Biochemist: The target is HigA, the antitoxin to HigB, from Rhodospirillales: MDTCKADIADHVSTFIADVQREVDDWLAETGTAPTMFCKKAVNDPNLLRHIEQGRRRLTFAMAVRLRDYLAEQKHNTDGAGCRRIAQ

The starting nanobody is: EVQLVESGGGLVQPGRSLTLSCAASGFTITYGLVGWYRQAPGKQRELVAAIILDSTVYADSVKGRFTISRDNAKNSIYLQMNSLRPEDTALYYCAIQSPDGYDPDDDDSNAYWGQGTQVTVSS

Co-folded model of the target and the binder:
Amino acid sequence: MDTCKADIADHVSTFIADVQREVDDWLAETGTAPTMFCKKAVNDPNLLRHIEQGRRRLTFAMAVRLRDYLAEQKHNTDGAGCRRIAQ
Amino acid sequence: EVQLVESGGGLVQPGRSLTLSCAASGFTITYGLVGWYRQAPGKQRELVAAIILDSTVYADSVKGRFTISRDNAKNSIYLQMNSLRPEDTALYYCAIQSPDGYDPDDDDSNAYWGQGTQVTVSS
């Protein structure tokens, strides 16, 4: 029985969905422009908009790149993880 | 260029333990999918355990008995096999695949494979 192949696909799909949610949350929390984020992460400023429009699907490879870039941004934002967007 | 070398197989009695090792060269195992597969005579190859980035997957028949792990410094993956049973007898293969090669409809066609290490569990 190939239930393990289905388990891999389910884990990849869950990972992709989790990355998308974490990116969306981070962008909302920080006020970062989605176009700037996606341009720097994957050199495609319209990625998230095209996914929302149903024109593209987020691939495993792209999700890995987005997650890695997001982790870098969280570490570069005030090393201590504090949010200090003062106005 | 990519090479995978499995080791650690052997003949053991039921209930004993073995640790399989897979040393990779030409590929950094911190990416993508890494795993162990097995094939018994006359049966199809089946996935035993995999690491998908930070997540692990196990076949139902080995859950609680087998543990997959990764050592990034040694570029190696391991399979700790406890409470071995005769039905675990098989040729065990290490496999790795990058995320760029991942295809949900054909997830093992772009993988790199080792030659395998034999595990025989017999009283």

Structural biologist: All structures and binding effects here are inferred by computation, not measured.

Biochemist: Numbering sequentially along each chain, does p.Val57Arg in CDR2 strengthen, weaken or preserve binding? The starting nanobody has no reliable placement, so the valine's contacts are unknown.

Structural biologist: It strengthens binding, by this estimate, giving our working design. Arg57 lies against target Asp10 and His11, and its salt bridge to Asp10 probably helps anchor the nanobody on that helix.

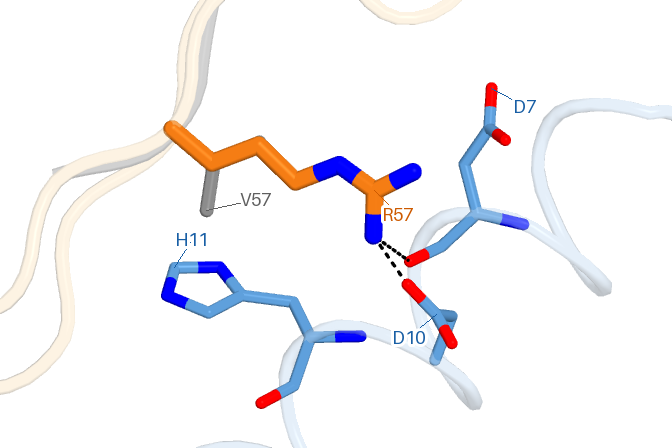
For p.Val57Arg, the old binder is overlaid on the new pose, with the old side chain gray, the new one orange, and target Asp7, Asp10 and His11 blue. These views use one predicted model apiece and draw its polar contacts as dashes; the text follows the consensus of the predictions, so the two can differ.

Biochemist: In CDR2, Ile52 contacts target His11, Val12, Phe15 and Phe60, while Thr56 grazes that histidine. Would you expect p.Ile52Phe with p.Thr56Tyr to destabilise the complex?

Structural biologist: Yes, severe destabilisation is likely. No dependable binding arrangement emerges. Phenylalanine may overfill a snug hydrophobic site, but either mutation could be responsible.

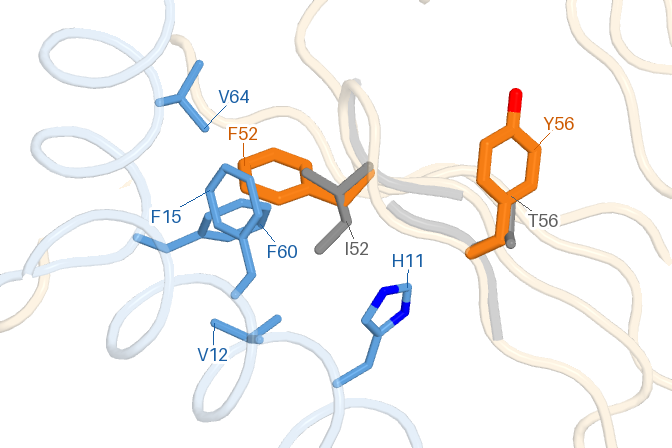
The p.Ile52Phe, p.Thr56Tyr variant is overlaid on the earlier pose, near target His11, Val12, Phe15 and Phe60.

Biochemist: Tyr102 in CDR3 rests against target Val12 and Phe60. How does p.Tyr102Asn affect the thermodynamic favourability of binding?

Structural biologist: It is predicted to drop sharply, leaving no convincing placement. Small, polar asparagine presumably cannot cover that hydrophobic patch.

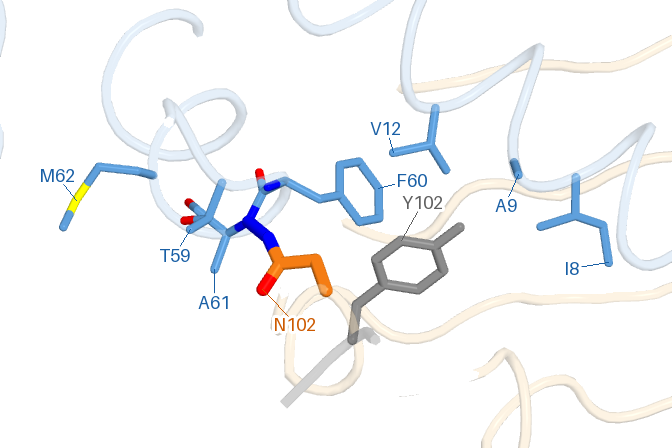
The site of p.Tyr102Asn is shown with target Ile8, Val12 and Phe60.

Biochemist: Binder Arg57 contacts target Asp10 and His11. Does p.Arg57His make a better or worse binder?

Structural biologist: Neither; predicted binding stays comparable, and we keep arginine. The nanobody shifts, placing His57 against target Asp7 and Ile8. Gains elsewhere, such as binder Leu53 meeting target Phe60, may offset the lost salt bridge and other contacts.

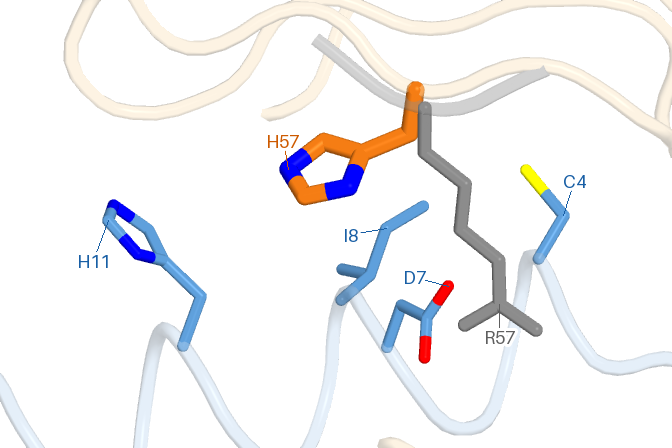
For p.Arg57His, the old binder is overlaid on the new pose beside target Asp7, Ile8 and His11.

Biochemist: Tyr31 in CDR1 touches target Val64 and Asp68, and binder Tyr102 covers target Val12 and Phe60. What is your estimate for p.Tyr31Arg with p.Tyr102Val?

Structural biologist: Binding weakens greatly, by this estimate, and the nanobody cannot be placed reliably. Losing two aromatic surfaces is a plausible cause, though their shares cannot be separated.

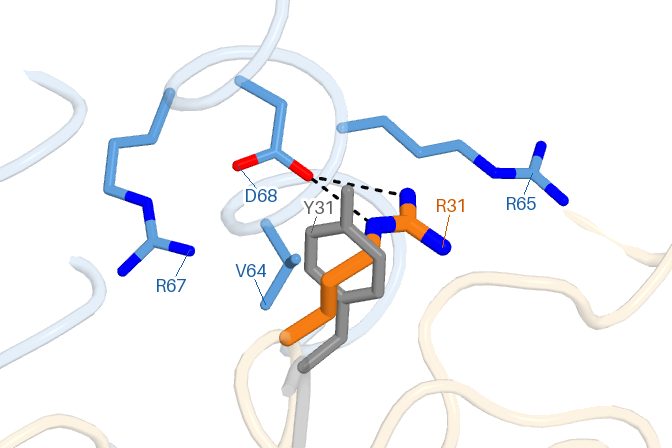
The site of p.Tyr31Arg is shown with target Val64, Arg67 and Asp68.

Biochemist: Pro99 in CDR3 sits against target Phe60, Ala61 and Val64. Would p.Pro99Tyr destabilise the complex?

Structural biologist: Yes, the complex is likely much less stable, with no trustworthy pose. Compact, rigid proline may fit the loop against this helix in a way tyrosine cannot.

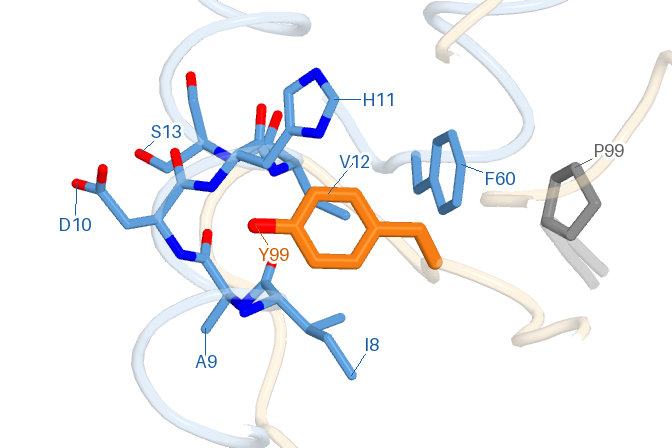
The p.Pro99Tyr variant is overlaid on the earlier pose, near target Ile8, Val12 and Phe60.

Biochemist: How does favourability change when p.Arg57His and p.Pro99Tyr come together, replacing residues that touch target Asp10 and Phe60, respectively?

Structural biologist: It goes down in the prediction. In a shifted pose, binder His57 meets target Asp7, Ile8 and His11, while binder Tyr99 reaches only target Ala61. Reduced packing around target Phe60 may explain the loss.

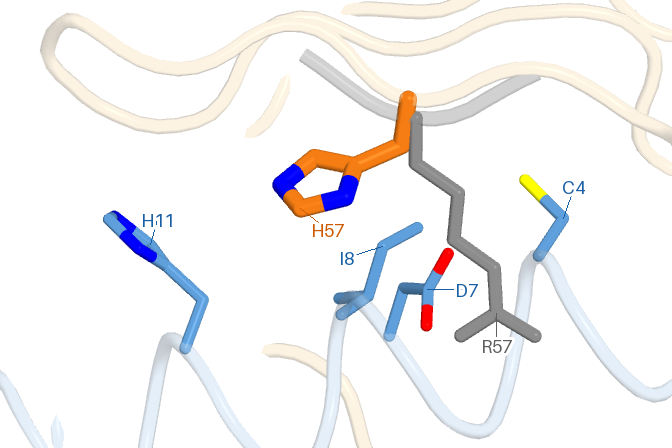
The p.Arg57His site appears with target Asp7, Ile8 and His11, the old binder overlaid on the new pose.

Biochemist: Binder Ile51 grazes target His11, and CDR3 Asp107 forms a salt bridge with target Lys5. Is the binder better or worse with p.Ile51Val and p.Asp107Glu?

Structural biologist: Better, as modelled, and both enter the working design. Glu107 leans on target Lys5 but nears the like-charged Asp2, which hardly explains a gain. A new hydrogen bond from the binder's Ser55 backbone to target His11 may help, but neither mutation can be credited alone.

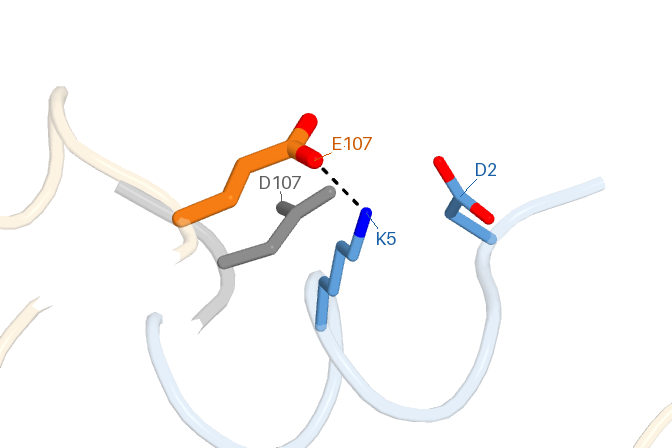
The site of p.Asp107Glu is shown with target Asp2 and Lys5.

Biochemist: Gln97 in CDR3 only brushes target Phe60. Does p.Gln97Val strengthen, weaken or preserve binding?

Structural biologist: It strengthens predicted binding and is carried forward. Binder Val97 and Leu33 now meet target Ile8, and binder Arg57 gains a hydrogen bond to target Thr14. Nonpolar valine probably suits the isoleucine better than glutamine does.

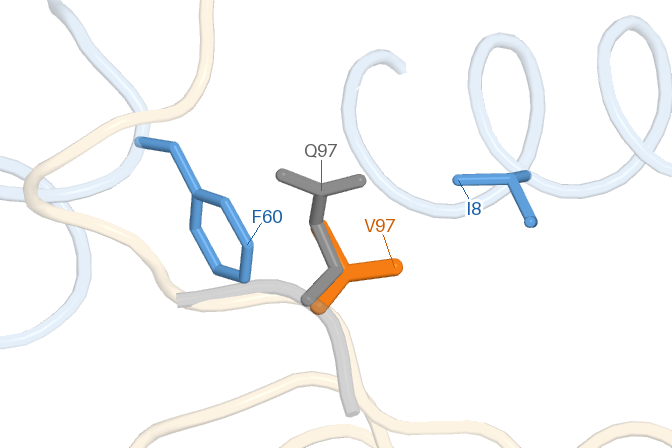
The site of p.Gln97Val is shown with target Ile8 and Phe60.

Biochemist: Binder Val51 and Ser109 lightly touch target His11 and Lys5, respectively. Would p.Val51Ile with p.Ser109Asn destabilise the complex?

Structural biologist: No, stability likely stays the same, and neither is kept. Ile51 remains peripheral. Asn109 contacts target Lys5 and Ile8 and hydrogen-bonds to the lysine's backbone, yet these additions bring no evident net benefit.

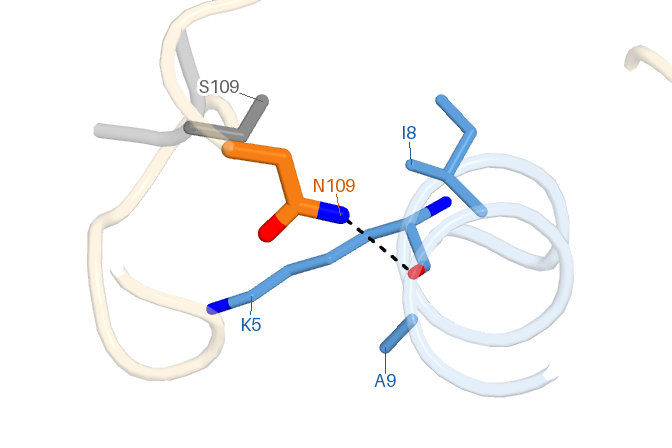
The site of p.Ser109Asn is shown with target Lys5, Ile8 and Ala9.

Biochemist: Gly32 in CDR1 skims target Phe60, while binder Arg57 engages target Asp10, His11 and Thr14. How do p.Gly32Arg and p.Arg57Ser affect favourability?

Structural biologist: Computed favourability falls steeply, and no credible placement remains. Serine may be too short to replace arginine's contacts, or the new charge at binder position 32 may be poorly accommodated.

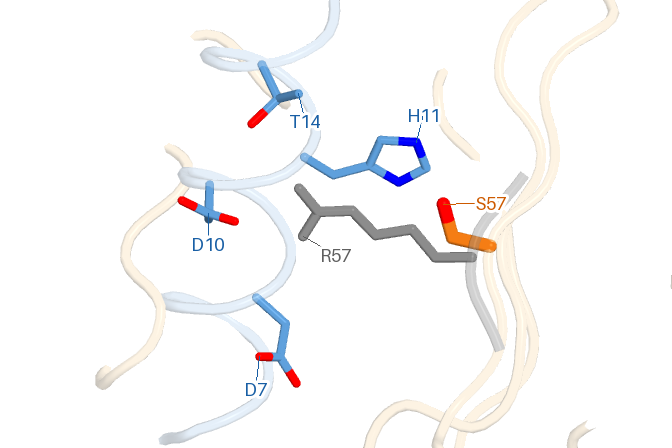
The variant carrying p.Arg57Ser is overlaid on the earlier pose, near target Asp10, His11 and Thr14.

Biochemist: Starting from those same arginine contacts, does p.Arg57Lys give a better or worse binder?

Structural biologist: Neither; it is predicted to be comparable, so arginine stays. Lys57 keeps only the contact with target His11, suggesting that the salt bridge is dispensable in this design.

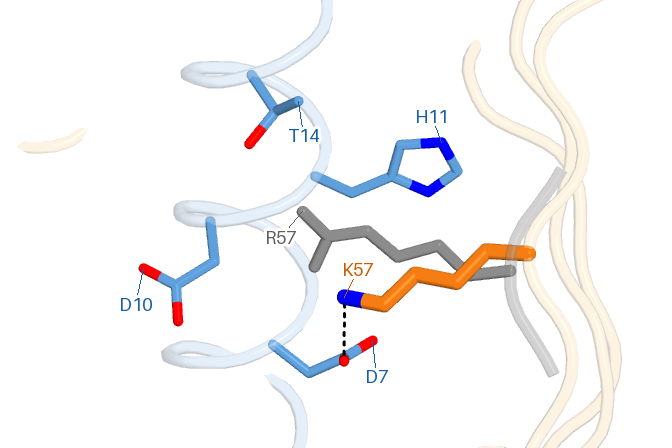
The site of p.Arg57Lys is shown with target Asp10, His11 and Thr14.

Biochemist: What is your estimate for p.Tyr102Leu, replacing the ring that covers target Val12 and Phe60?

Structural biologist: Binding weakens, by this estimate. Leu102 retains target Phe60 but loses Val12. Its hydrophobicity may explain why it fares better than asparagine, though it seems to lack tyrosine's reach.

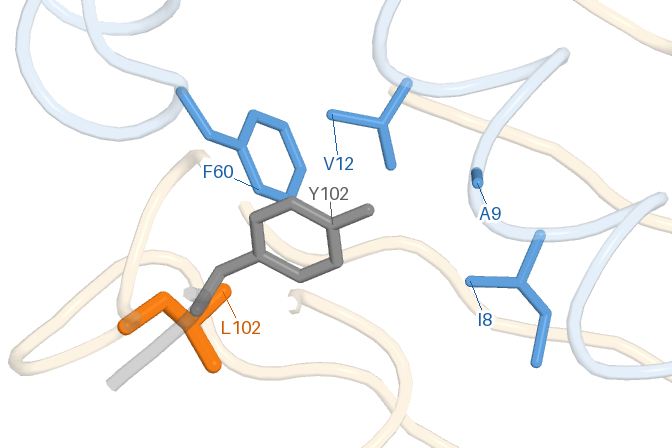
The site of p.Tyr102Leu is shown with target Val12 and Phe60.

Biochemist: Binder Ile52 nestles among target His11, Val12, Phe15 and Phe60. Would p.Ile52Leu destabilise the complex?

Structural biologist: No, stability is likely unchanged, and we retain isoleucine. Leucine keeps all those partners except Val12. Despite some packing lost elsewhere, an aliphatic side chain of equal size seems adequate.

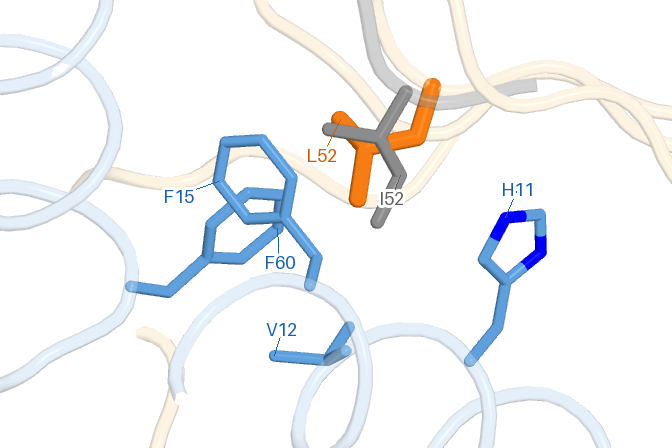
The site of p.Ile52Leu is shown with target His11, Val12, Phe15 and Phe60.

Biochemist: Binder Pro99 now contacts target Phe60 and Ala61. How does p.Pro99Phe affect favourability?

Structural biologist: It is predicted to fall greatly. Phe99 keeps both partners, adds target Val64 and forms a backbone-to-backbone hydrogen bond with target Ala61. However, binder Tyr31 loses target Val64 and Asp68, so the bulky ring may displace a more valuable neighbour.

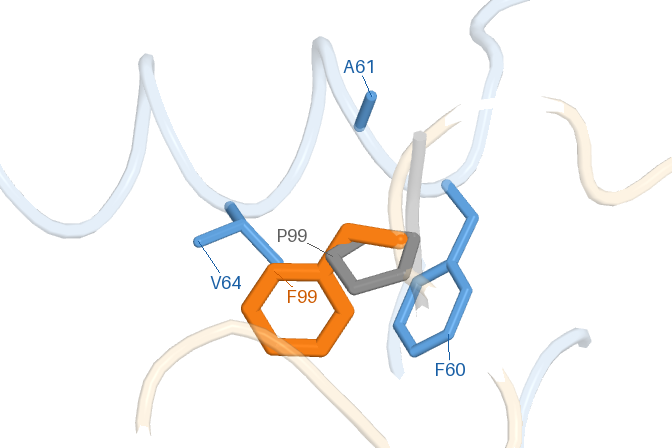
The site of p.Pro99Phe is shown with target Phe60, Ala61 and Val64.

Biochemist: Binder Gly32 scarcely reaches target Phe60, and the backbone of binder Glu107 hydrogen-bonds to target Lys5. Do p.Gly32Phe and p.Glu107Asp make a better or worse binder?

Structural biologist: A better one, as predicted, and both are kept. Asp107 regains its salt bridge with target Lys5, while Phe32 makes no persistent target contact. The bridge or an effect on CDR1 shape could contribute, but neither mutation is isolated.

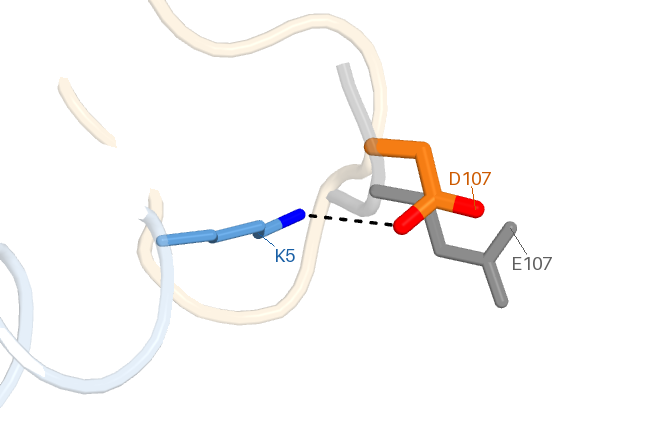
The site of p.Glu107Asp is shown with target Lys5.

Biochemist: Binder Ile52 still touches target His11, Val12, Phe15 and Phe60. Does p.Ile52Tyr strengthen, weaken or preserve binding?

Structural biologist: It weakens binding drastically, by this estimate, leaving no reliable arrangement. The site probably lacks room for an aromatic ring, consistent with the earlier design containing phenylalanine there.

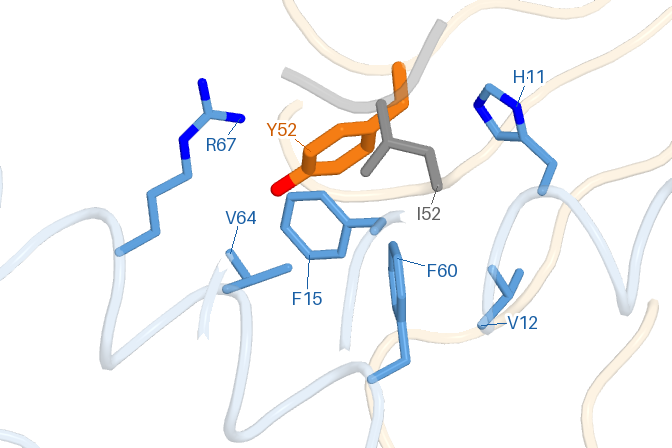
The site of p.Ile52Tyr is shown with target His11, Val12, Phe15 and Phe60.

Biochemist: Which design ranks best overall?

Structural biologist: The one carrying p.Gly32Phe, p.Ile51Val, p.Val57Arg and p.Gln97Val. Its predicted binding is far better than the starting nanobody's, with moderate confidence in the interface. Its sequence is: EVQLVESGGGLVQPGRSLTLSCAASGFTITYFLVGWYRQAPGKQRELVAAVILDSTRYADSVKGRFTISRDNAKNSIYLQMNSLRPEDTALYYCAIVSPDGYDPDDDDSNAYWGQGTQVTVSS

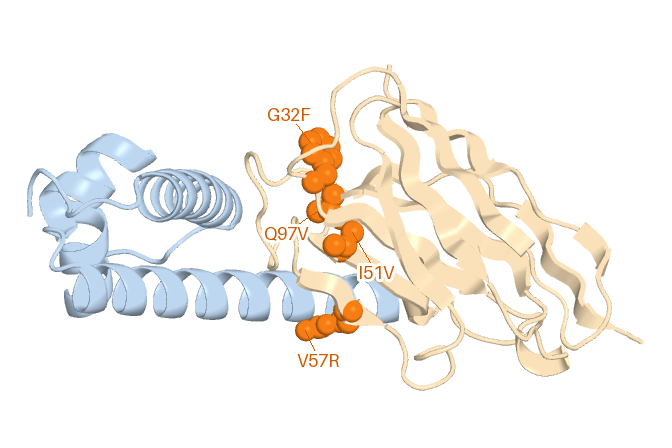
The whole final complex shows the target in pale blue and the binder in pale orange, with side chains that differ from the start as orange spheres.

Biochemist: What does this target want from a binder?

Structural biologist: The predictions favour closely fitted hydrophobic contacts on its helices: isoleucine or leucine at binder position 52 against target Phe15 and Phe60, valine at 97 against target Ile8, proline at 99 beside target Ala61, and tyrosine at 102 across target Val12 and Phe60. Binder Tyr31 also appears useful against target Val64 and Asp68.

Around that core, they favour arginine at binder position 57 near target Asp10 and His11, with lysine or histidine comparable. Binder Asp54 and Asp107 pair with target Arg67 and Lys5, though their individual value is untested. The predictions argue against aromatic rings at binder positions 52 and 99, smaller side chains at 102, and assuming that an extra contact means a better design.